# Mutating a nanobody against an HflD homolog

The target is the high frequency lysogenization protein HflD homolog from Gammaproteobacteria.

Target sequence: MNYHHITLSLAGVFQGIHQVIRIVDSGYENESELEPLLHSLLKLEADDVIDIYGSVSHVERGLTLIRDQLQHGASGKSPVLGRYVATVLNLERQLSKQSGMLDVIAARITNIKRLTEHTNVLDETILKAIADLYTDTISNLNLRIQVVGNPERLKQPLIQNKIRSALFCSIRSAVLWRQLGGKRRQLIFQRKHLVSTANEILESINTPYTR

Starting nanobody, numbered sequentially along the chain: QVQLQESGGGLVQAGGSLRLSCAASERISRFQAMGWFRQGPGKEREFAAAISLLSGKTYYADSVKGRFTISRDNDKNTVYLQMNSLKPDDTAVYYCAAQRGLWGIFSPSEDEVDYWGQGTQVTVSS

All structures and binding outcomes here are computed predictions, not measurements.

## Phe106→Asn

The binder's Phe106, in CDR3, meets target Ala46 through a hydrogen bond between backbones. What happens if it becomes asparagine?

Predicted binding is stronger, and this mutant becomes the baseline. Asn106 keeps the backbone bond, hydrogen-bonds to target Glu45 and Asp47, and rests against Glu45. An amide probably suits this acidic loop better than a ring with no donor.

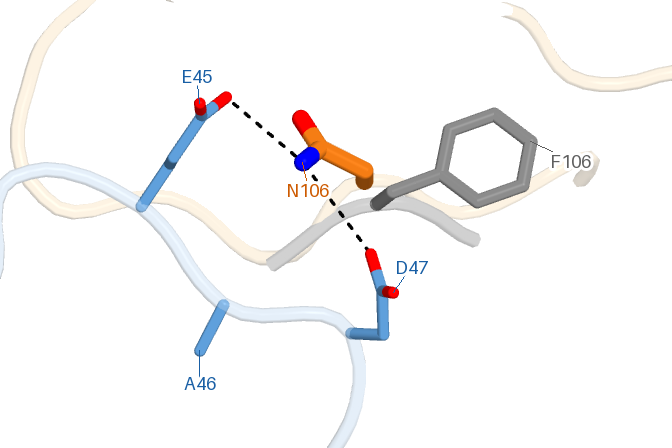
Phe106→Asn, with the old side chain gray, the new one orange, and target Glu45, Ala46 and Asp47 blue. In every panel, a dashed line is a polar contact in that particular model; the description keeps to bonds found in a majority of the models.

## Trp103→Phe/Ile105→Tyr

In CDR3, Trp103 nestles among target Leu41, Leu44, Ile105, Ile109, Phe168, Arg172 and Val175. The binder's own Ile105 lies against target Ala46 through Val49, Ile52 and Leu176. How do phenylalanine and tyrosine fare in their places?

The pair is predicted to be strongly deleterious and is dropped. The nanobody can no longer be placed reliably, and this mutant cannot tell us which mutation is responsible.

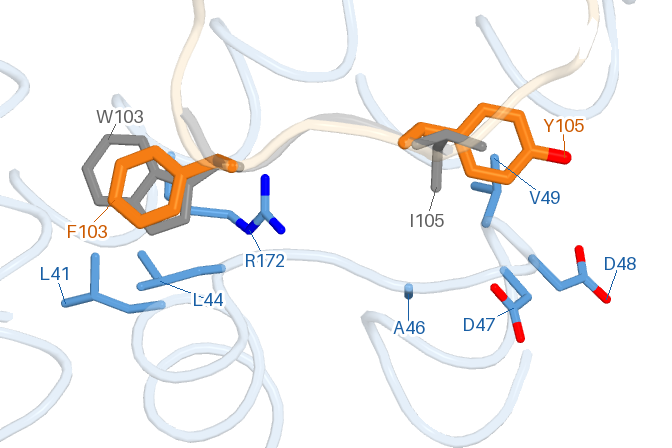
Trp103→Phe/Ile105→Tyr, with target Leu41, Leu44, Ala46 through Val49, and Arg172.

## Gly101→Pro

Gly101 in CDR3 only grazes target Leu102. What does a rigid proline do here?

It weakens predicted binding, so the baseline stands. Pro101 merely brushes target Gln179, and the contacts leave the loss unexplained.

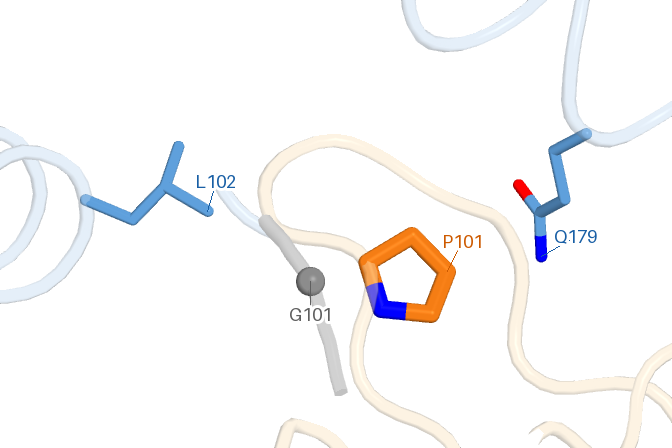
Gly101→Pro, with target Leu102 and Gln179.

## Glu112→Phe

Further along CDR3, Glu112 leans on Gln179 in a target helix. Does trading its charge for an aromatic ring matter?

The mutation is predicted to be beneficial and joins the baseline. Phe112 touches the same glutamine, while binder Gly104 gains a backbone hydrogen bond with target Leu44. The ring may offer a better packing surface than a carboxylate.

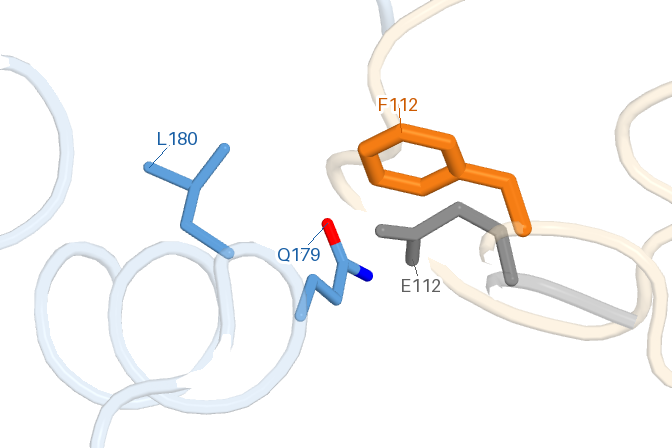
Glu112→Phe, with target Gln179 and Leu180.

## Gly101→Pro/Leu102→Ala

The binder's Gly101 now has no consistent partner, while its Leu102 touches target Leu44, Leu102, Ile105 and Ala106. What if they become proline and alanine together?

Predicted binding is stronger, and both mutations carry forward. Pro101 sits against target Asp103 and Ala106, and the Ala102 backbone hydrogen-bonds to target Gln179. Binder Arg100 takes over from Arg30 in the salt bridge to target Asp103.

Proline alone was unfavorable on an earlier baseline, so perhaps the smaller neighbor lets it settle. Alanine is never tested alone, however, and the credit belongs to the pair.

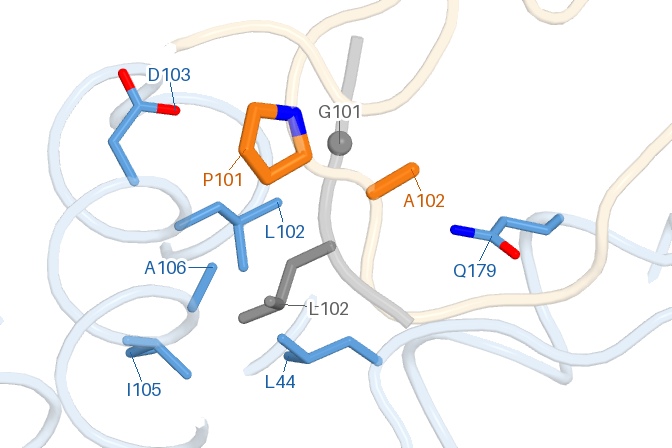
Gly101→Pro/Leu102→Ala, with target Leu44, Leu102, Asp103, Ile105, Ala106 and Gln179.

## Trp103→Phe

Besides filling a largely hydrophobic pocket, the binder's Trp103 hydrogen-bonds to the backbone of target Leu41. How does phenylalanine compare when nothing else changes?

Predicted binding is far weaker, and tryptophan stays. Phe103 touches target Leu44, Leu102, Ile105 and Ala106, but loses Leu41, Ile109, Phe168 and Val175. The pocket seems to need the indole's reach, its NH donor, or both.

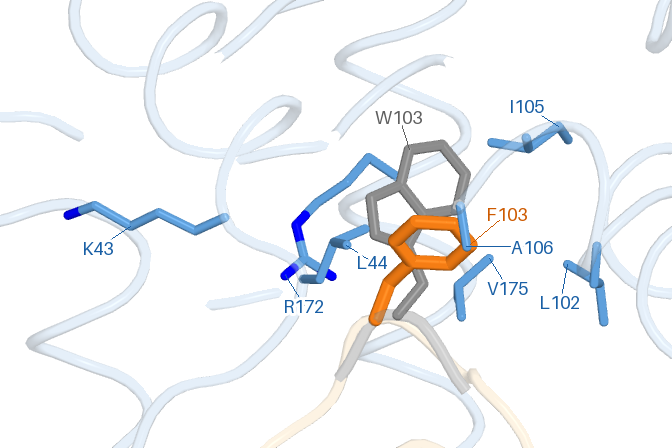
Trp103→Phe, with target residues including Leu44, Ile105, Arg172 and Val175.

## Arg100→Asn

Arg100 in CDR3 forms a salt bridge with target Asp103. What follows from a shorter, uncharged asparagine?

This mutation is predicted to be deleterious and is set aside. Asn100 finds no lasting partner, and binder Ala102 loses its bond to target Gln179. The missing charge pair is the likely cause.

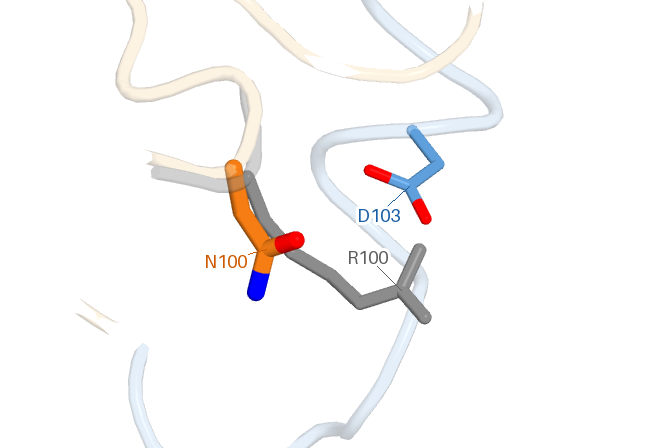
Arg100→Asn, with target Asp103.

## Ser52→Arg

In CDR2, Ser52 hydrogen-bonds to target Glu45. How does arginine do opposite that acid?

Predicted binding falls sharply, so serine remains. Arg52 does form a salt bridge with Glu45, but binder Leu54 loses its packing there, and binder Trp103 and Gly104 lose contacts with target Leu44. The bulky side chain probably disturbs its neighbors more than the new bridge can repay.

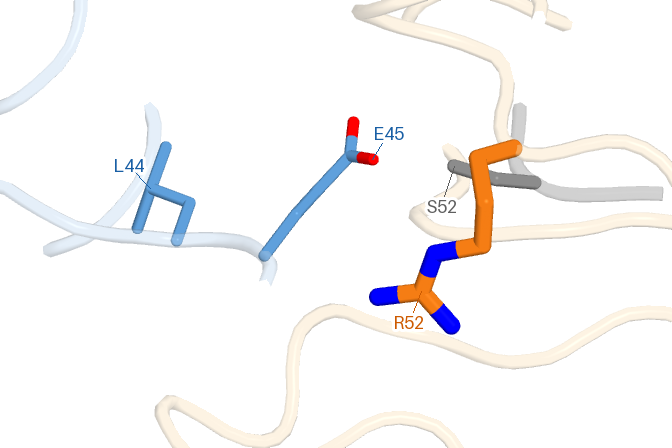
Ser52→Arg, with target Leu44 and Glu45.

## Ile105→Leu

In this baseline, the binder's Ile105 rests on target Leu180. Does moving its branch point make a difference?

The change is predicted to be neutral, and isoleucine is kept. Leu105 touches target Ala46, Asp48, Val49, Ile52 and Leu176, much as isoleucine did at the start. This patch appears to accept either aliphatic shape.

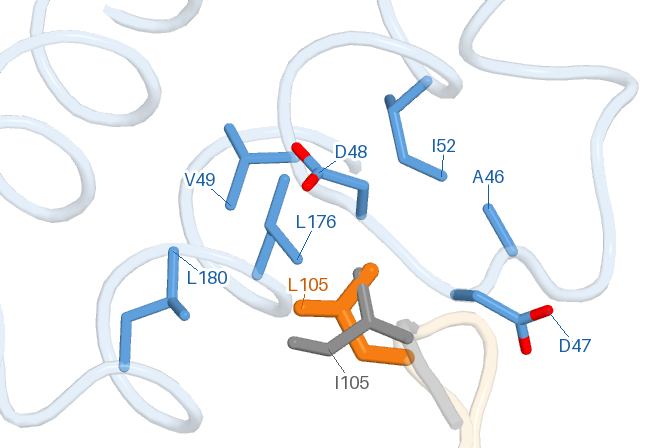
Ile105→Leu, with target residues including Val49, Ile52, Leu176 and Leu180.

## Lys57→Arg

Lys57 in CDR2 makes a salt bridge with target Asp47. Does it matter which base supplies the charge?

Predicted binding is about the same, and lysine stays. Arg57 makes the same bridge, suggesting that either cation serves.

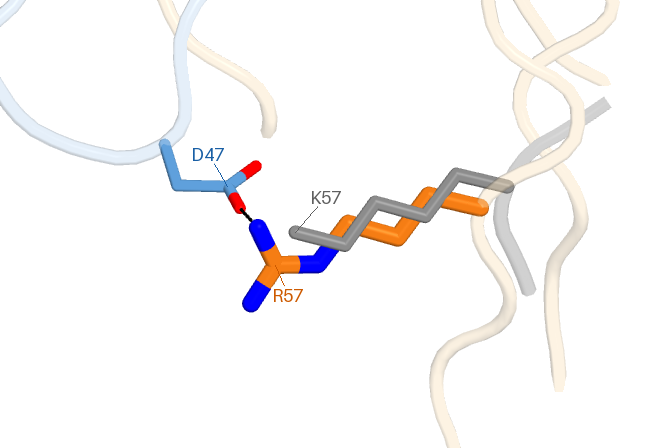
Lys57→Arg, with target Asp47.

## Trp103→Leu

The binder's Trp103 spans the pocket lined by target Leu41, Ile109 and Phe168. What happens with leucine, hydrophobic but not aromatic?

The mutant is discarded, with much weaker predicted binding. Leu103 keeps the backbone bond to target Arg172 but packs only against target Ile105, and binder Gly104 loses its backbone bonds to target Leu44 and Ala46. An underfilled pocket may loosen the adjoining loop too.

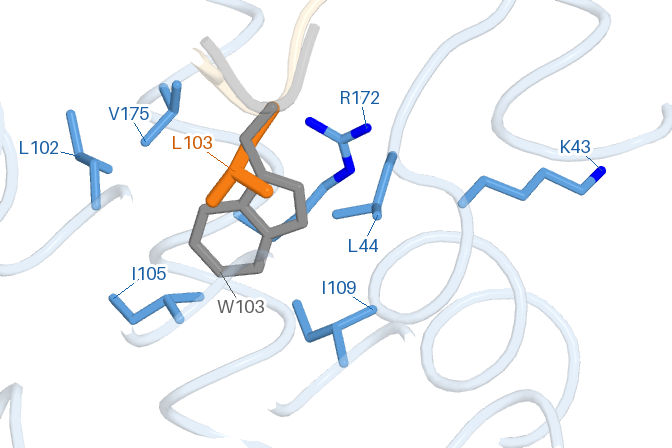
Trp103→Leu, with target residues including Leu44, Ile105, Ile109 and Arg172.

## Asn106→Phe

The binder's Asn106 hydrogen-bonds to target Glu45 and Asp47. With CDR3 now altered elsewhere, what does restoring phenylalanine do?

The reversal is predicted to be deleterious, so asparagine remains. Phe106 retains only the backbone bond with target Ala46, which supports the idea that the amide's polar contacts matter in both settings.

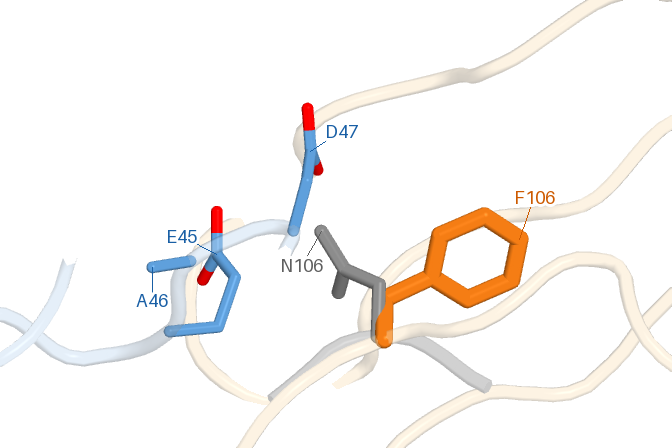
Asn106→Phe, with target Glu45, Ala46 and Asp47.

## Trp103→Asp

Among its hydrophobic neighbors, the binder's Trp103 also lies against the positively charged target Arg172. How does aspartate fare there?

Predicted binding is far weaker, and the baseline is unchanged. No dependable bound arrangement emerges. A small, charged group would presumably leave the pocket unfilled and be costly to bury.

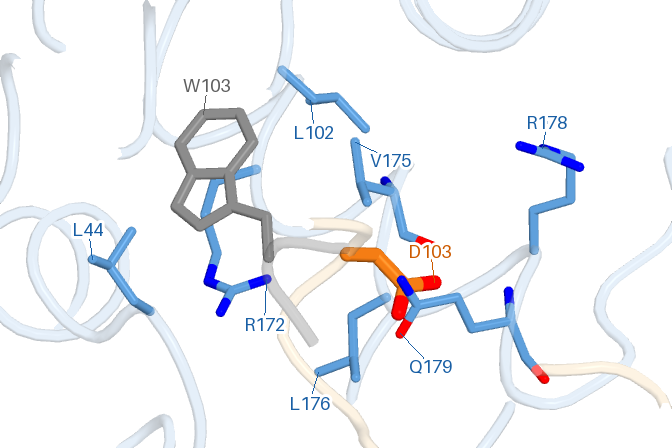
Trp103→Asp laid onto the baseline's pose, with target residues including Leu44, Arg172 and Val175.

## Ile105→Met

Return to the binder's Ile105, beside target Leu180. What does a flexible, unbranched methionine change?

Predicted binding hardly moves, and the mutation is not adopted. Met105 lies along target Ala46 through Val49 and Leu176, again suggesting tolerance for nonpolar chains of similar size.

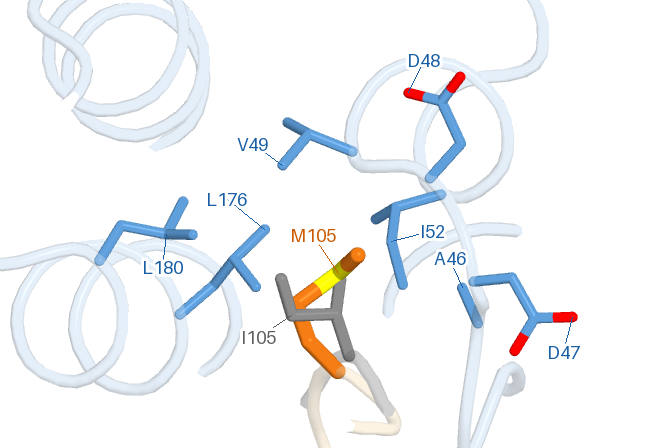
Ile105→Met, with target Ala46 through Val49, Ile52, Leu176 and Leu180.

## Gln99→Arg

Gln99 in CDR3 makes no persistent contact with the target. Does arginine here alter anything?

Predicted binding is stronger, giving a new baseline. Arg99 only skims target Gln179, while binder Ile105 gains contact with target Ala46. These small changes do not clearly explain the gain.

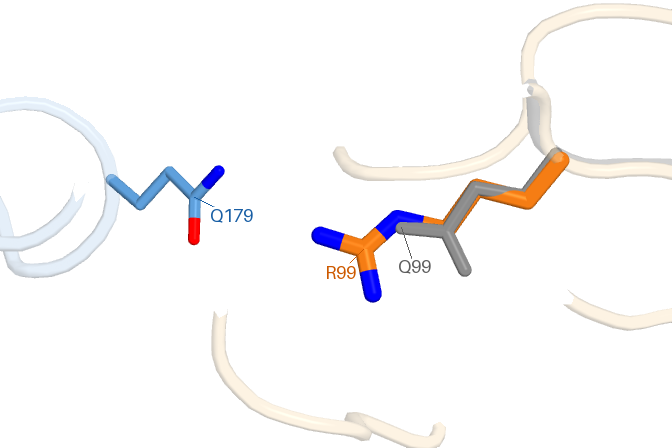
Gln99→Arg, with target Gln179.

## Ile105→Tyr

The binder's Ile105 now touches target Ala46, Asp48, Val49, Ile52 and Leu176. How does this patch respond to tyrosine?

The mutation is predicted to be deleterious and is left out. Tyr105 packs against target Leu176 and Leu180, giving up the rest of the patch. Since leucine and methionine are tolerated, the rigid, polar-tipped ring probably fits less well.

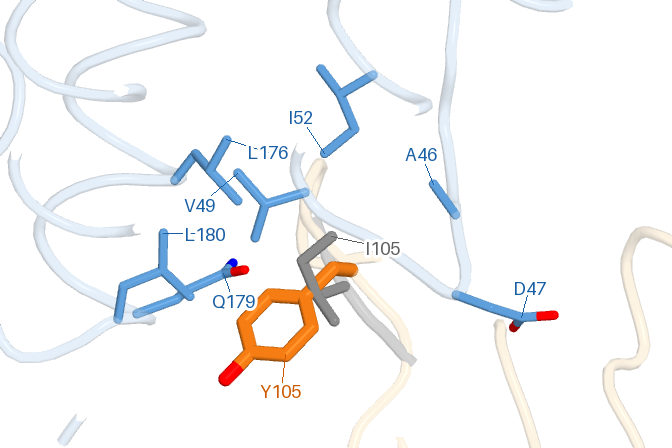
Ile105→Tyr, with target residues including Val49, Ile52, Leu176 and Leu180.

## Leu54→Ser/Arg100→Tyr

Leu54 in CDR2 covers target Leu44 and Glu45, while Arg100 in CDR3 pairs with target Asp103. What comes of serine and tyrosine at these positions?

Predicted binding drops steeply, and neither is kept. Ser54 hydrogen-bonds to target Glu45 but loses the packing, Tyr100 has no stable partner, and binder Pro101 parts from target Asp103. The earlier Arg100→Asn result suggests that the lost bridge contributes, but the share due to Ser54 is unknown.

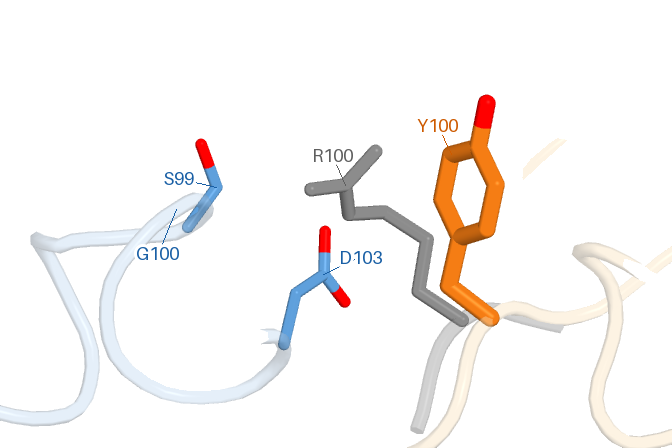
Arg100→Tyr, with target Ser99, Gly100 and Asp103.

## Ser52→Asp/Ser55→Val

Ser52 and Ser55 in CDR2 each hydrogen-bond to target Glu45. What if they become aspartate and valine?

Together they are predicted to be strongly deleterious, and the baseline holds. The nanobody's placement becomes uncertain. Aspartate may repel the glutamate, and valine has no hydroxyl to offer it, but their effects cannot be separated.

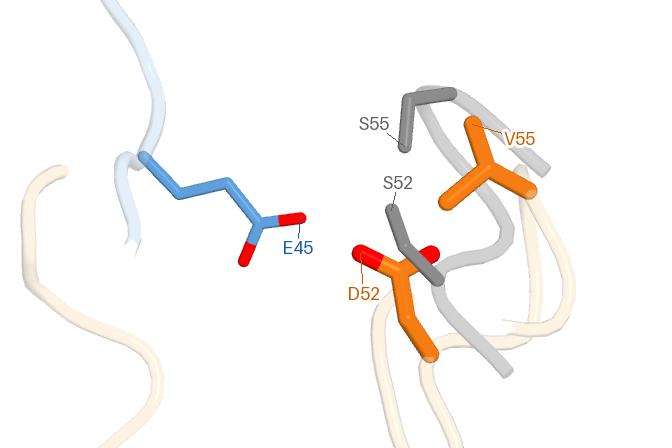
Ser52→Asp/Ser55→Val, with target Glu45.

## Gln99→Arg/Gly101→Pro/Leu102→Ala/Phe106→Asn/Glu112→Phe

The best design carries these mutations. Its predicted binding is far stronger than that of the starting nanobody, and its interface is modelled with confidence.

Final sequence: QVQLQESGGGLVQAGGSLRLSCAASERISRFQAMGWFRQGPGKEREFAAAISLLSGKTYYADSVKGRFTISRDNDKNTVYLQMNSLKPDDTAVYYCAARRPAWGINSPSEDFVDYWGQGTQVTVSS

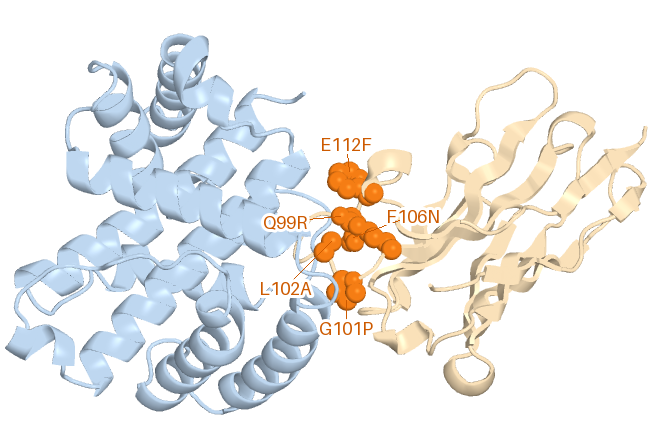
The whole final complex, with the target pale blue, the binder pale orange, and side chains that differ from the start as orange spheres.

What, then, does this target want from a binder? The predictions favor tryptophan at binder position 103, filling the hydrophobic pocket and bonding to the backbone of target Leu41. Beside it, binder Gly104 pairs with the target backbone, and position 105 does best with a medium-sized nonpolar chain: isoleucine, leucine or methionine.

Facing target Glu45 and Asp47, the favored design offers hydrogen-bond donors at Ser52, Ser55, Tyr59 and Asn106, packing from Leu54, and lysine or arginine at 57. Target Asp103 pairs with binder Arg100 and, in the final model, with Arg30 of CDR1 again. The predictions also favor the binder's Pro101 and Ala102 together, Phe112 against target Gln179 and, for unclear reasons, binder Arg99.

On the binder, they argue against smaller or charged residues at 103, tyrosine at 105, phenylalanine at 106, losing the charge at 100, and replacing the serines at 52 and 55 with aspartate and valine. Even a complementary charge is disfavored when it appears to crowd its neighbors, as arginine does at 52.